# A nanobody against a bacterial ArsR-type domain

A protein surface that mixes charged and nonpolar side chains poses a chemical problem: a binder must cover the nonpolar groups without stripping water from charges it cannot satisfy. The target here, a bacterial HTH arsR-type domain-containing protein, offers such a site, built largely from helices with adjoining loops.

Target sequence: MHLITVKLEEVFQALADRTRIRIMRLLVDTGEEICLCELVDSLQELQYKLSRHLKTLRQAGLLTTIKDGRWLYHRLVTGSPTMGPLSDLIRSVPDEDDVFSGDLARFRERICLREDGRCRVGIQTSDLATGAR

Starting nanobody: QVQLVESGGGLVQAGGSLRLSCTASGYEGPFNMMAWYRQAPGKERELVAAIFYSGSTYYADSVKGRFTISRDNTKNTVSLQMDSLKPEDTAVYYCNAVDTTGGRGGLTRFWGQGTQVTVSS

Modelled complex:
Amino acid sequence: MHLITVKLEEVFQALADRTRIRIMRLLVDTGEEICLCELVDSLQELQYKLSRHLKTLRQAGLLTTIKDGRWLYHRLVTGSPTMGPLSDLIRSVPDEDDVFSGDLARFRERICLREDGRCRVGIQTSDLATGAR
Amino acid sequence: QVQLVESGGGLVQAGGSLRLSCTASGYEGPFNMMAWYRQAPGKERELVAAIFYSGSTYYADSVKGRFTISRDNTKNTVSLQMDSLKPEDTAVYYCNAVDTTGGRGGLTRFWGQGTQVTVSS
């Protein structure tokens, strides 16, 4: 992953999407490293769409990816002087129709499936996955 | 101190049924999740079924449609009804409970001693 240069216009372009704001809000609110499968179950969005959104956020320098075993964890970039103000902005977005609180509630349940803080199980909302059951 | 005690294991013929039960003592209030894991000889432990405080459930693909998990929050009891049992279900089954009182990143897990389930052909 490259975090070479972050142009502000690229950051705003990456954030101009409802689902990407939901991903960012969950990461900001929890402070967790989160697997794709956990995002699928938390946001109730299709796996392939979330995977593309994560790539977009990573290419804009907003996320890093950490591999632990066969699992990829996504987390907010730290140490950037713009990330603090950006996180405050994300935190300030109104939670219309309880979308963010719903995402968080499902994440709080989903995280119980971890063992020793690590992901162990794949997507539980099977109609949102692309693979066979 | 929290103790989980399993019961209901045993020997059964293929196609038969068993009901596992697990009761937690030494814990106030309901767990965020209660679950059954299993471990067959030479294999890694795997999550079989889980039930959350919300009532939501998880089932491994290998048991979906055959196993049913349920909980009684007033007794801190979780049960696993296992129907249409196959020899591949043979394993030690462990009760598990998860408490999230540690806040944002604090998960505490409690395990039972395990109960043997053996399914003969």
């Amino acid at each position: 992953m490259h975090l070479i240069t972050v142009k502000l216009e690229e950051v705003f372009q990456a954030l101009a999407d409802r689902t990407r704001i939901r991903i960012m809000r969950l990461l900001v609110d929890t402070g967790e490293e989160i697997c794709l499968c956990e995002l699928v179950d938390s946001l109730q969005e299709l796996q392939y769409k979330l995977s593309r959104h994560l790539k977009t956020l990573r290419q804009a320098g907003l996320l890093t990816t950490i591999k632990d075993g066969r699992w990829l964890y996504h987390r907010l970039v730290t140490g950037s002087p713009t990330m603090g103000p950006l996180s405050d902005l994300i935190r300030s977005v109104p939670d219309e129709d309880d979308v963010f609180s719903g995402d968080l509630a499902r994440f709080r349940e989903r995280i119980c499936l971890r063992e020793d803080g690590r992901c162990r199980v794949g997507i539980q909302t099977s109609d949102l996955a692309t693979g066979a059951r | 101190q929290v103790q989980l005690v399993e019961s209901g294991g045993g020997l059964v013929q293929a196609g038969g049924s068993l009901r596992l039960s697990c009761t937690a003592s030494g814990y106030e209030g309901p767990f965020n999740m209660m679950a059954w894991y299993r471990q067959a000889p030479g294999k890694e432990r795997e999550l079989v079924a889980a039930i959350f405080y919300s009532g939501s459930t998880y089932y491994a693909d290998s048991v979906k449609g055959r196993f049913t998990i349920s909980r009684d929050n007033t007794k801190n009891t979780v049960s696993l009804q296992m129907d249409s049992l196959k020899p591949e279900d043979t394993a030690v089954y462990y009760c598990n409970a998860v408490d999230t009182t540690g806040g944002r990143g604090g998960l505490t897990r409690f395990w039972g001693q395990g109960t043997q389930v053996t399914v003969s052909s």

Structures and outcomes alike are computational predictions, with no experimental measurements behind them. Numbering is sequential along each chain rather than by an antibody scheme, and residues belong to the nanobody unless assigned to the target. Each variant is made from, and compared with, the working design, which is the best so far.

## 1. Phe52 to His, Tyr58 to Glu

In CDR2, Phe52 rests against target Glu109 and Leu113, and Tyr58 against target Gln124. Predicted affinity is far lower, and no reliable binding pose emerges. Both replacements are more polar, so the pair probably gives up useful nonpolar packing.

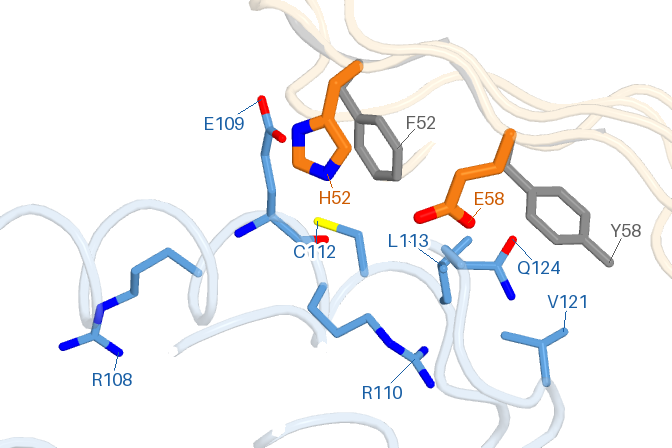
Phe52 to His and Tyr58 to Glu on the earlier pose near target Glu109, Leu113 and Gln124, with old side chains gray, new ones orange and target residues blue. Each close-up shows one of several predicted models, with close polar atoms joined by dashes; some don't hold up in repeat predictions, and the text doesn't count them.

## 2. Arg104 to Asn, Leu107 to Val

In CDR3, Arg104 lies against target Thr30 and makes a backbone hydrogen bond to target Arg108, while Leu107 grazes target Ile111 and Cys112. The variant is inferior by the score. Asn104 keeps no lasting contact and Val107 only brushes target Ile111, although Met33 gains packing on target Leu113. The shorter side chains may lack the necessary reach.

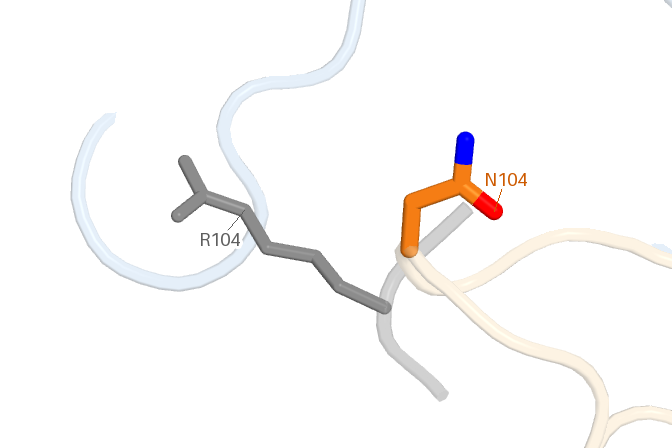
Arg104 to Asn, with no target residue near enough to draw.

## 3. Phe52 to Ser, Thr100 to Ile, Leu107 to Ser, Arg109 to Thr

Phe52 covers target Glu109 and Leu113. Thr100 and Leu107 skim target Cys112, the latter also Ile111, and Arg109 in CDR3 hydrogen-bonds to the backbone of target Cys112 and Arg114. A much weaker binder is expected, with no dependable pose. Lost packing and lost hydrogen bonds could both contribute.

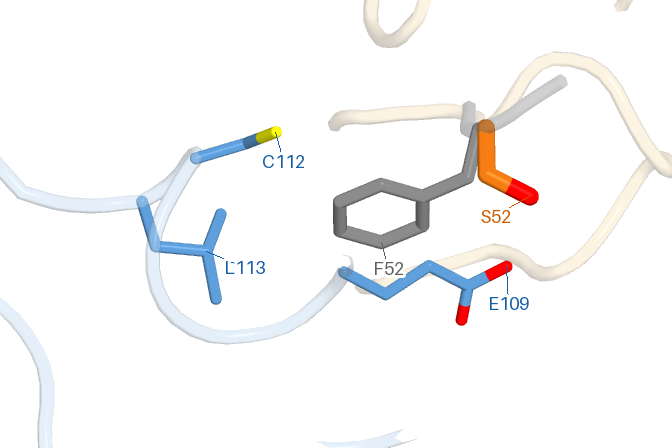
Phe52 to Ser on the earlier pose, beside target Glu109, Cys112 and Leu113.

## 4. Phe52 to Asn, Arg109 to Lys

These changes replace the ring on target Glu109 and Leu113 and the arginine bonded to the target backbone. The variant is far inferior by the score and cannot be placed confidently. Lysine keeps the charge but lacks arginine's broad hydrogen-bonding group, though the polar Asn52 could equally be responsible.

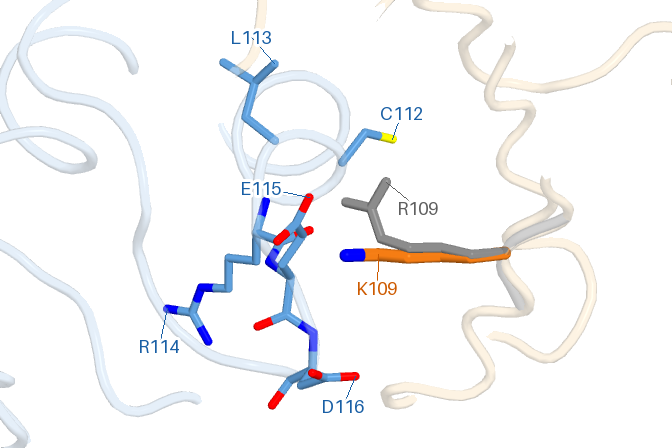
Arg109 to Lys on the earlier pose, near target Cys112, Arg114 and Glu115.

## 5. Phe52 to Ile, Ser54 to Leu, Tyr58 to Asp, Gly105 to Ala

Phe52 and Tyr58 supply CDR2 packing, Ser54 hydrogen-bonds to target Glu109, and Gly105 in CDR3 just reaches target Glu32. Predicted affinity falls steeply, and the pose is uncertain. Leucine cannot replace the serine hydroxyl, which is one plausible cause among several.

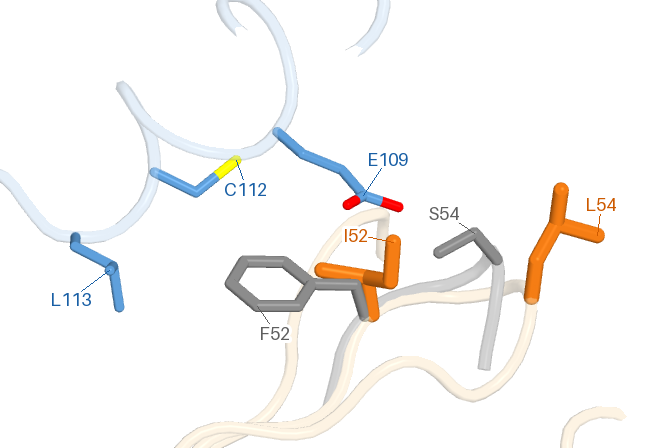
Phe52 to Ile and Ser54 to Leu on the earlier pose, by target Glu109, Cys112 and Leu113.

## 6. Tyr58 to Asn, Leu107 to Tyr

Tyr58 leans on target Gln124, and Leu107 lightly touches target Ile111 and Cys112. This variant is expected to bind more weakly. Yet Asn58 hydrogen-bonds to target Gln124, Tyr107 bonds to the backbone of target Arg114, and Met33 meets target Leu113. The contacts do not explain the loss, although new hydrogen bonds may merely replace bonds to water.

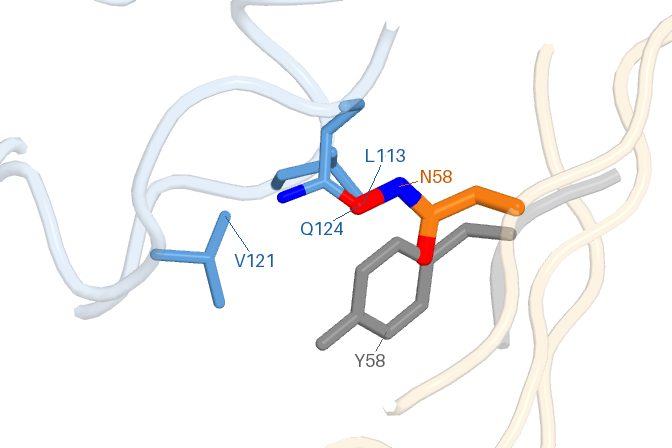
Tyr58 to Asn with target Leu113, Val121 and Gln124.

## 7. Ser54 to Tyr, Leu107 to Ile

Ser54 bonds to target Glu109, while Leu107 sits at the edge of target Ile111 and Cys112. Predicted affinity is much lower, with no convincing pose. Tyrosine holds its hydroxyl much farther out than serine does, making it the likelier cause, but isoleucine's different branching may also matter.

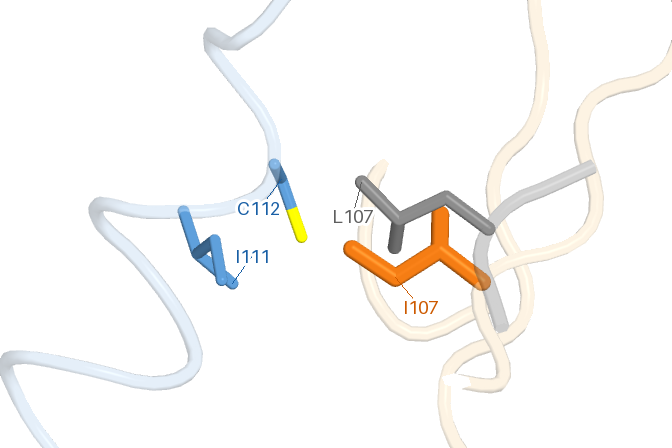
Leu107 to Ile beside target Ile111 and Cys112.

## 8. Ala50 to Phe, Tyr58 to Arg

Ala50 in CDR2 makes glancing contact with target Leu113, and Tyr58 packs against target Gln124. By the score, the variant is greatly inferior, and its pose is unresolved. Phenylalanine may crowd the interface, while arginine puts a charge where a neutral ring lay.

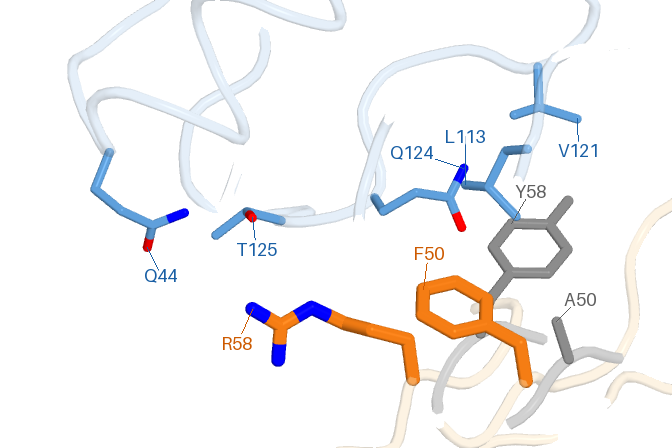
Ala50 to Phe and Tyr58 to Arg near target Leu113, Val121 and Gln124.

## 9. Phe52 to Trp, Ser54 to Gly, Ser56 to Gly, Arg109 to Ile

Phe52, Ser54 and, marginally, Ser56 all meet target Glu109, while Arg109 holds the target backbone. The result is expected to be a far weaker binder, without a trustworthy pose. Removing the hydrogen-bonding side chains at 54 and 109 could account for this, as could tryptophan's bulk.

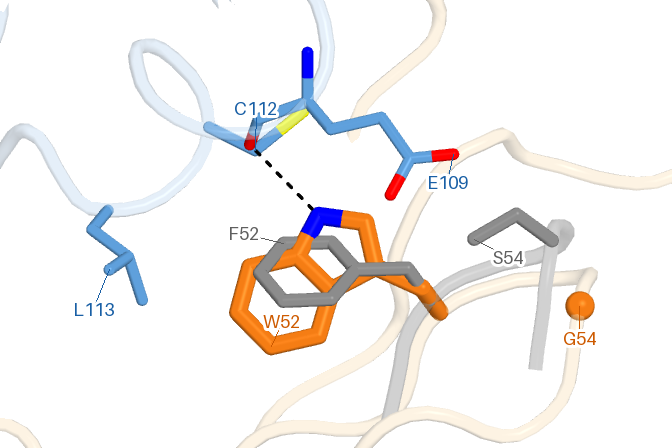
Phe52 to Trp and Ser54 to Gly with target Glu109, Cys112 and Leu113.

## 10. Gly55 to Leu, Thr100 to Pro

Gly55 in CDR2 has no persistent target contact, and Thr100 only grazes target Cys112. Predicted affinity is higher, and this variant becomes the working design. Pro100 packs against target Arg108 and Cys112, whereas Leu55 makes no stable contact here. Proline may also stiffen CDR3, but neither change is tested alone.

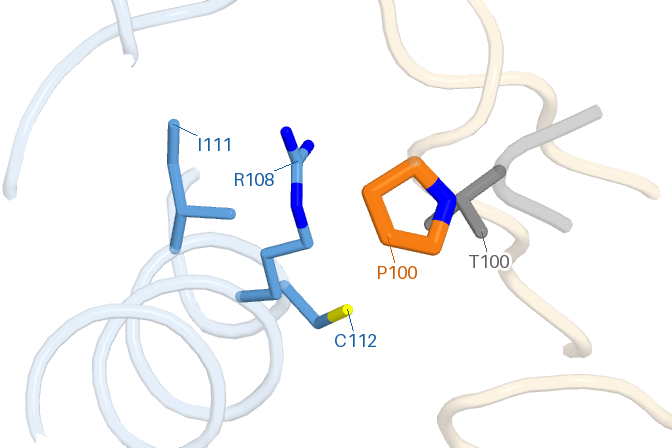
Thr100 to Pro against target Arg108, Ile111 and Cys112.

## 11. Asn32 to Phe, Leu107 to Phe

Asn32 in CDR1 brushes target Arg108, Glu109 and Cys112, and Leu107 now rests on target Ile111. The variant scores as inferior. Phe32 packs more fully on the same residues, but the pose shifts and Phe107 trades target Ile111 for Cys112. Leu47 and Phe52 gain contacts, while Phe52 loses target Leu113, Tyr58 loses target Val121 and Val98 loses target Cys112. The added rings seem to displace existing packing.

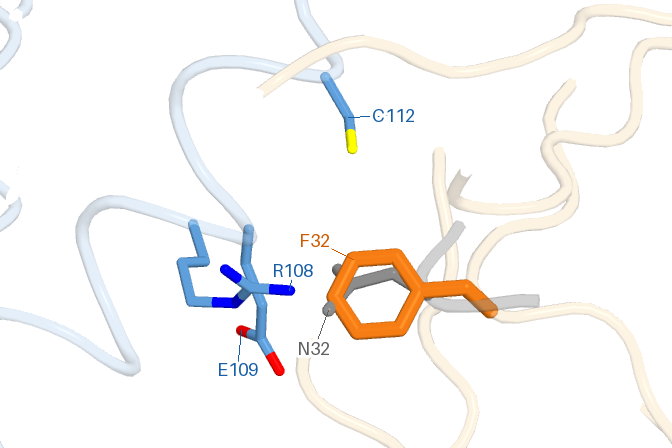
Asn32 to Phe beside target Arg108, Glu109 and Cys112.

## 12. Asn32 to Leu, Tyr53 to Leu, Asp99 to Arg, Gly105 to Ala

Asn32 skims target Arg108, Glu109 and Cys112, and Tyr53 skims target Glu109. Asp99 has no steady partner, and the Gly105 backbone now bonds to target Glu32. A stronger binder is expected, so all these changes enter the working design.

Leu32 packs where asparagine only brushed, and Ala105 rests on target Glu32. Leu53 remains marginal and Arg99 unengaged. The Arg104 backbone bonds to target Arg108, and Leu107 gains target Cys112 as Pro100 loses it. Modest nonpolar additions probably help, since even charged target side chains offer hydrocarbon stems to pack against.

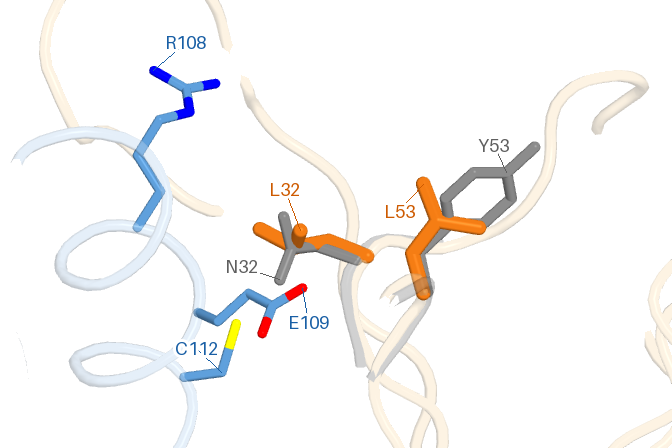
Asn32 to Leu and Tyr53 to Leu with target Arg108, Glu109 and Cys112.

## 13. Tyr58 to Leu, Val98 to Pro, Ala105 to Val, Leu107 to Tyr

Tyr58 now spans target Leu113, Val121 and Gln124. Val98 touches target Cys112, Ala105 target Glu32, and Leu107 target Ile111 and Cys112. Predicted affinity drops sharply. Pro98 and Tyr107 keep those partners, but Leu58 retains only target Gln124 and Val105 disengages. Although Met33 and Arg109 gain packing, Phe52 leaves target Leu113, and Ser54 and Arg104 lose backbone hydrogen bonds, suggesting that both loops fit less well.

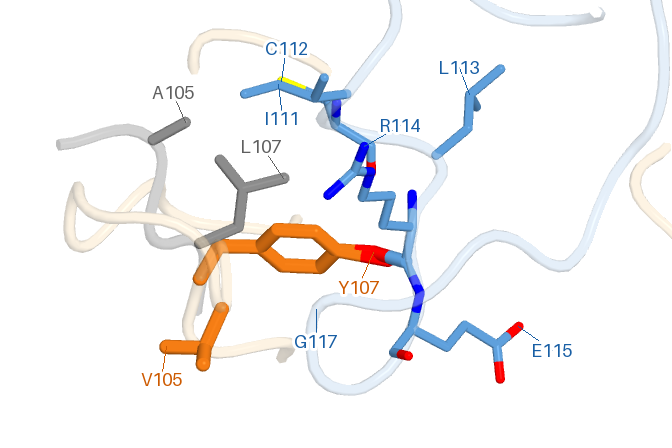
Leu107 to Tyr and Ala105 to Val, with the old binder on the new pose near target Ile111, Cys112 and Arg114.

## 14. Phe52 to Tyr, Pro100 to Ala, Gly103 to Arg, Ala105 to Ile

Phe52 lies on target Glu109 and Leu113, Pro100 and Gly103 graze target Arg108, and Ala105 meets target Glu32. The variant is far inferior by the score. Ile105 reaches target Thr30, Phe107, Arg108 and Ile111, Ala100 stays marginal, and Arg103 finds no partner. Tyr52 and Tyr58 both lose target Leu113, and Leu32 loses target Arg108 and Glu109. The new packing apparently fails to repay these losses.

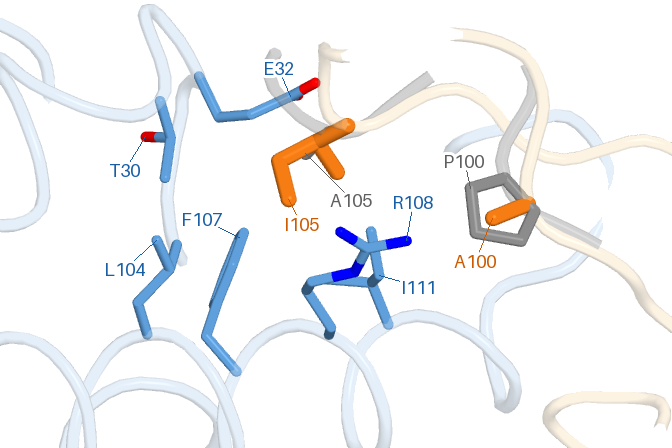
Ala105 to Ile and Pro100 to Ala near target Thr30, Phe107, Arg108 and Ile111.

## 15. Ala50 to Ser, Leu53 to Asn, Arg104 to Lys, Arg109 to Phe

Ala50 and Leu53 lightly contact target Leu113 and Glu109, respectively. Arg104 engages target Thr30 and Arg108, and Arg109 bonds to the target backbone. Much weaker binding is expected, and no credible pose is found. Phenylalanine's inability to form Arg109's hydrogen bonds is one possible cause.

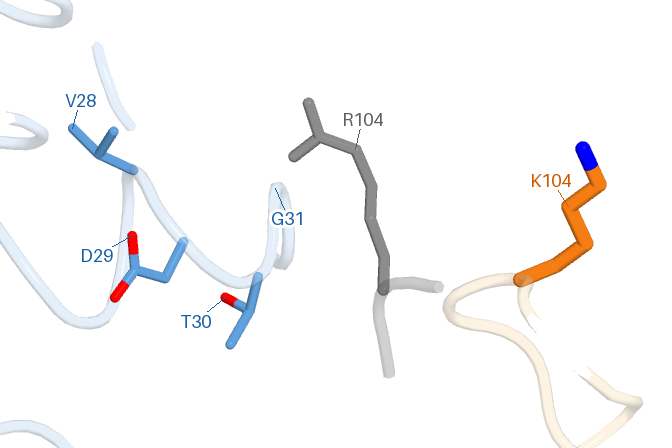
Arg104 to Lys on the earlier pose, beside target Val28, Asp29 and Thr30.

## 16. Phe52 to Leu, Ser56 to Gly

Phe52 packs against target Glu109 and Leu113, while Ser56 now has no regular contact. This variant is superior by the score and becomes the working design. Leu52 keeps both partners, and Gly56 stays clear of the target. Leu53 gains packing and a backbone hydrogen bond with target Glu109, and Met33 picks up target Leu113 as Tyr58 releases it. A smaller nonpolar side chain, a more flexible turn, or both may let CDR2 settle closer.

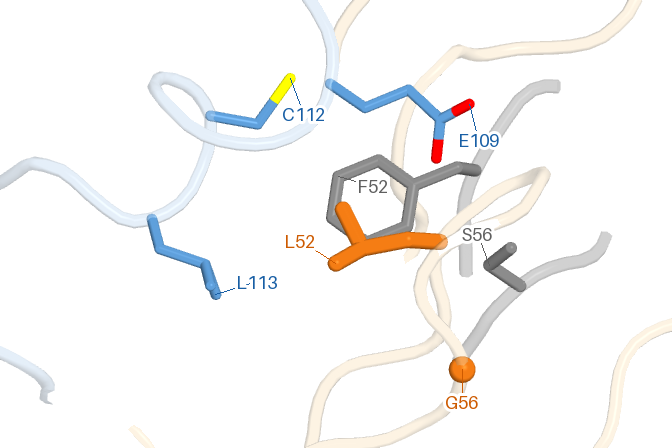
Phe52 to Leu and Ser56 to Gly with target Glu109, Cys112 and Leu113.

## 17. Leu52 to Lys, Leu55 to Arg, Pro100 to Ala, Ala105 to Phe

Leu52 covers target Glu109 and Leu113. Leu55 now lies against target Asp41, Arg106, Glu109 and Arg110, with a backbone bond to that glutamate. Pro100 skims target Arg108, and Ala105 touches target Glu32. Predicted affinity is far lower.

Lys52 loses target Leu113, Arg55 disengages and Ala100 remains marginal. Phe105 spreads over target Thr30, Leu104, Phe107, Arg108 and Ile111, but Leu53, Gly103 and Arg104 lose contacts. Positive charge near target Glu109 appears a poor substitute for fitted packing, and the large ring may disturb CDR3.

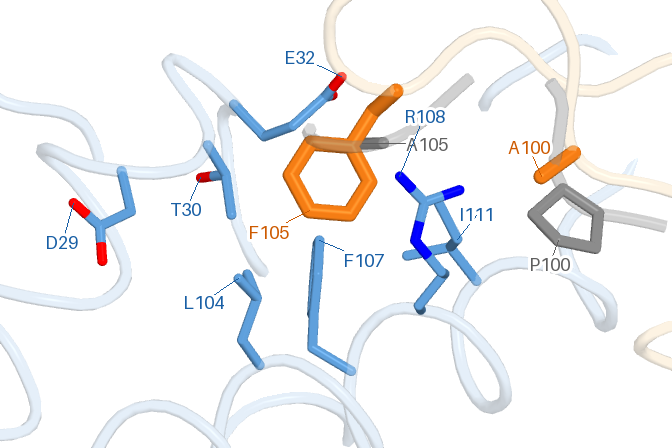
Ala105 to Phe and Pro100 to Ala near target Thr30, Leu104, Phe107, Arg108 and Ile111.

## What the predictions favor

The best design is variant 16, with a confidently modelled interface and far higher predicted affinity than the start. It carries Leu32, Leu52, Leu53, Leu55, Gly56, Arg99, Pro100 and Ala105.

Final nanobody: QVQLVESGGGLVQAGGSLRLSCTASGYEGPFLMMAWYRQAPGKERELVAAILLSLGTYYADSVKGRFTISRDNTKNTVSLQMDSLKPEDTAVYYCNAVRPTGGRAGLTRFWGQGTQVTVSS

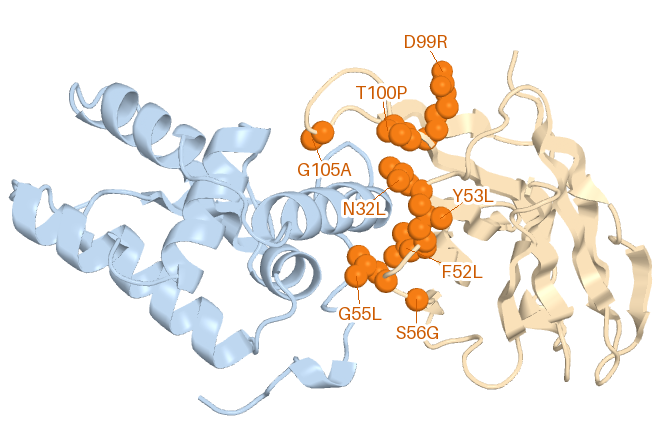
The final complex, with the target pale blue, the nanobody pale orange and side chains that differ from the start as orange spheres.

Because changes always come in groups, preferences at single positions remain inferences. The predictions favor medium-sized nonpolar side chains along the target helix from Arg108 to Leu113, supplied by Leu32, Met33, Leu52, Leu53, Leu55, Val98 and Leu107. Shape seems to matter too: at 52, only variants with leucine or the original phenylalanine fare well. Tyr58 extends the packing to target Val121 and Gln124.

They also favor keeping the polar anchors. Ser54 and the CDR2 backbone bond to target Glu109, Arg104 to the backbone of target Val28 and Asp29 despite the like charge of nearby target Arg91, and Arg109 to the backbone of target Cys112 and Arg114. The backbone at 103 and 104 holds target Arg108.

The changes to avoid, on these predictions, are polar or charged residues at 52, anything larger than alanine at 105, and the tested replacements for Ser54, Tyr58, Arg104, Leu107 and Arg109, all of which occur only in inferior variants.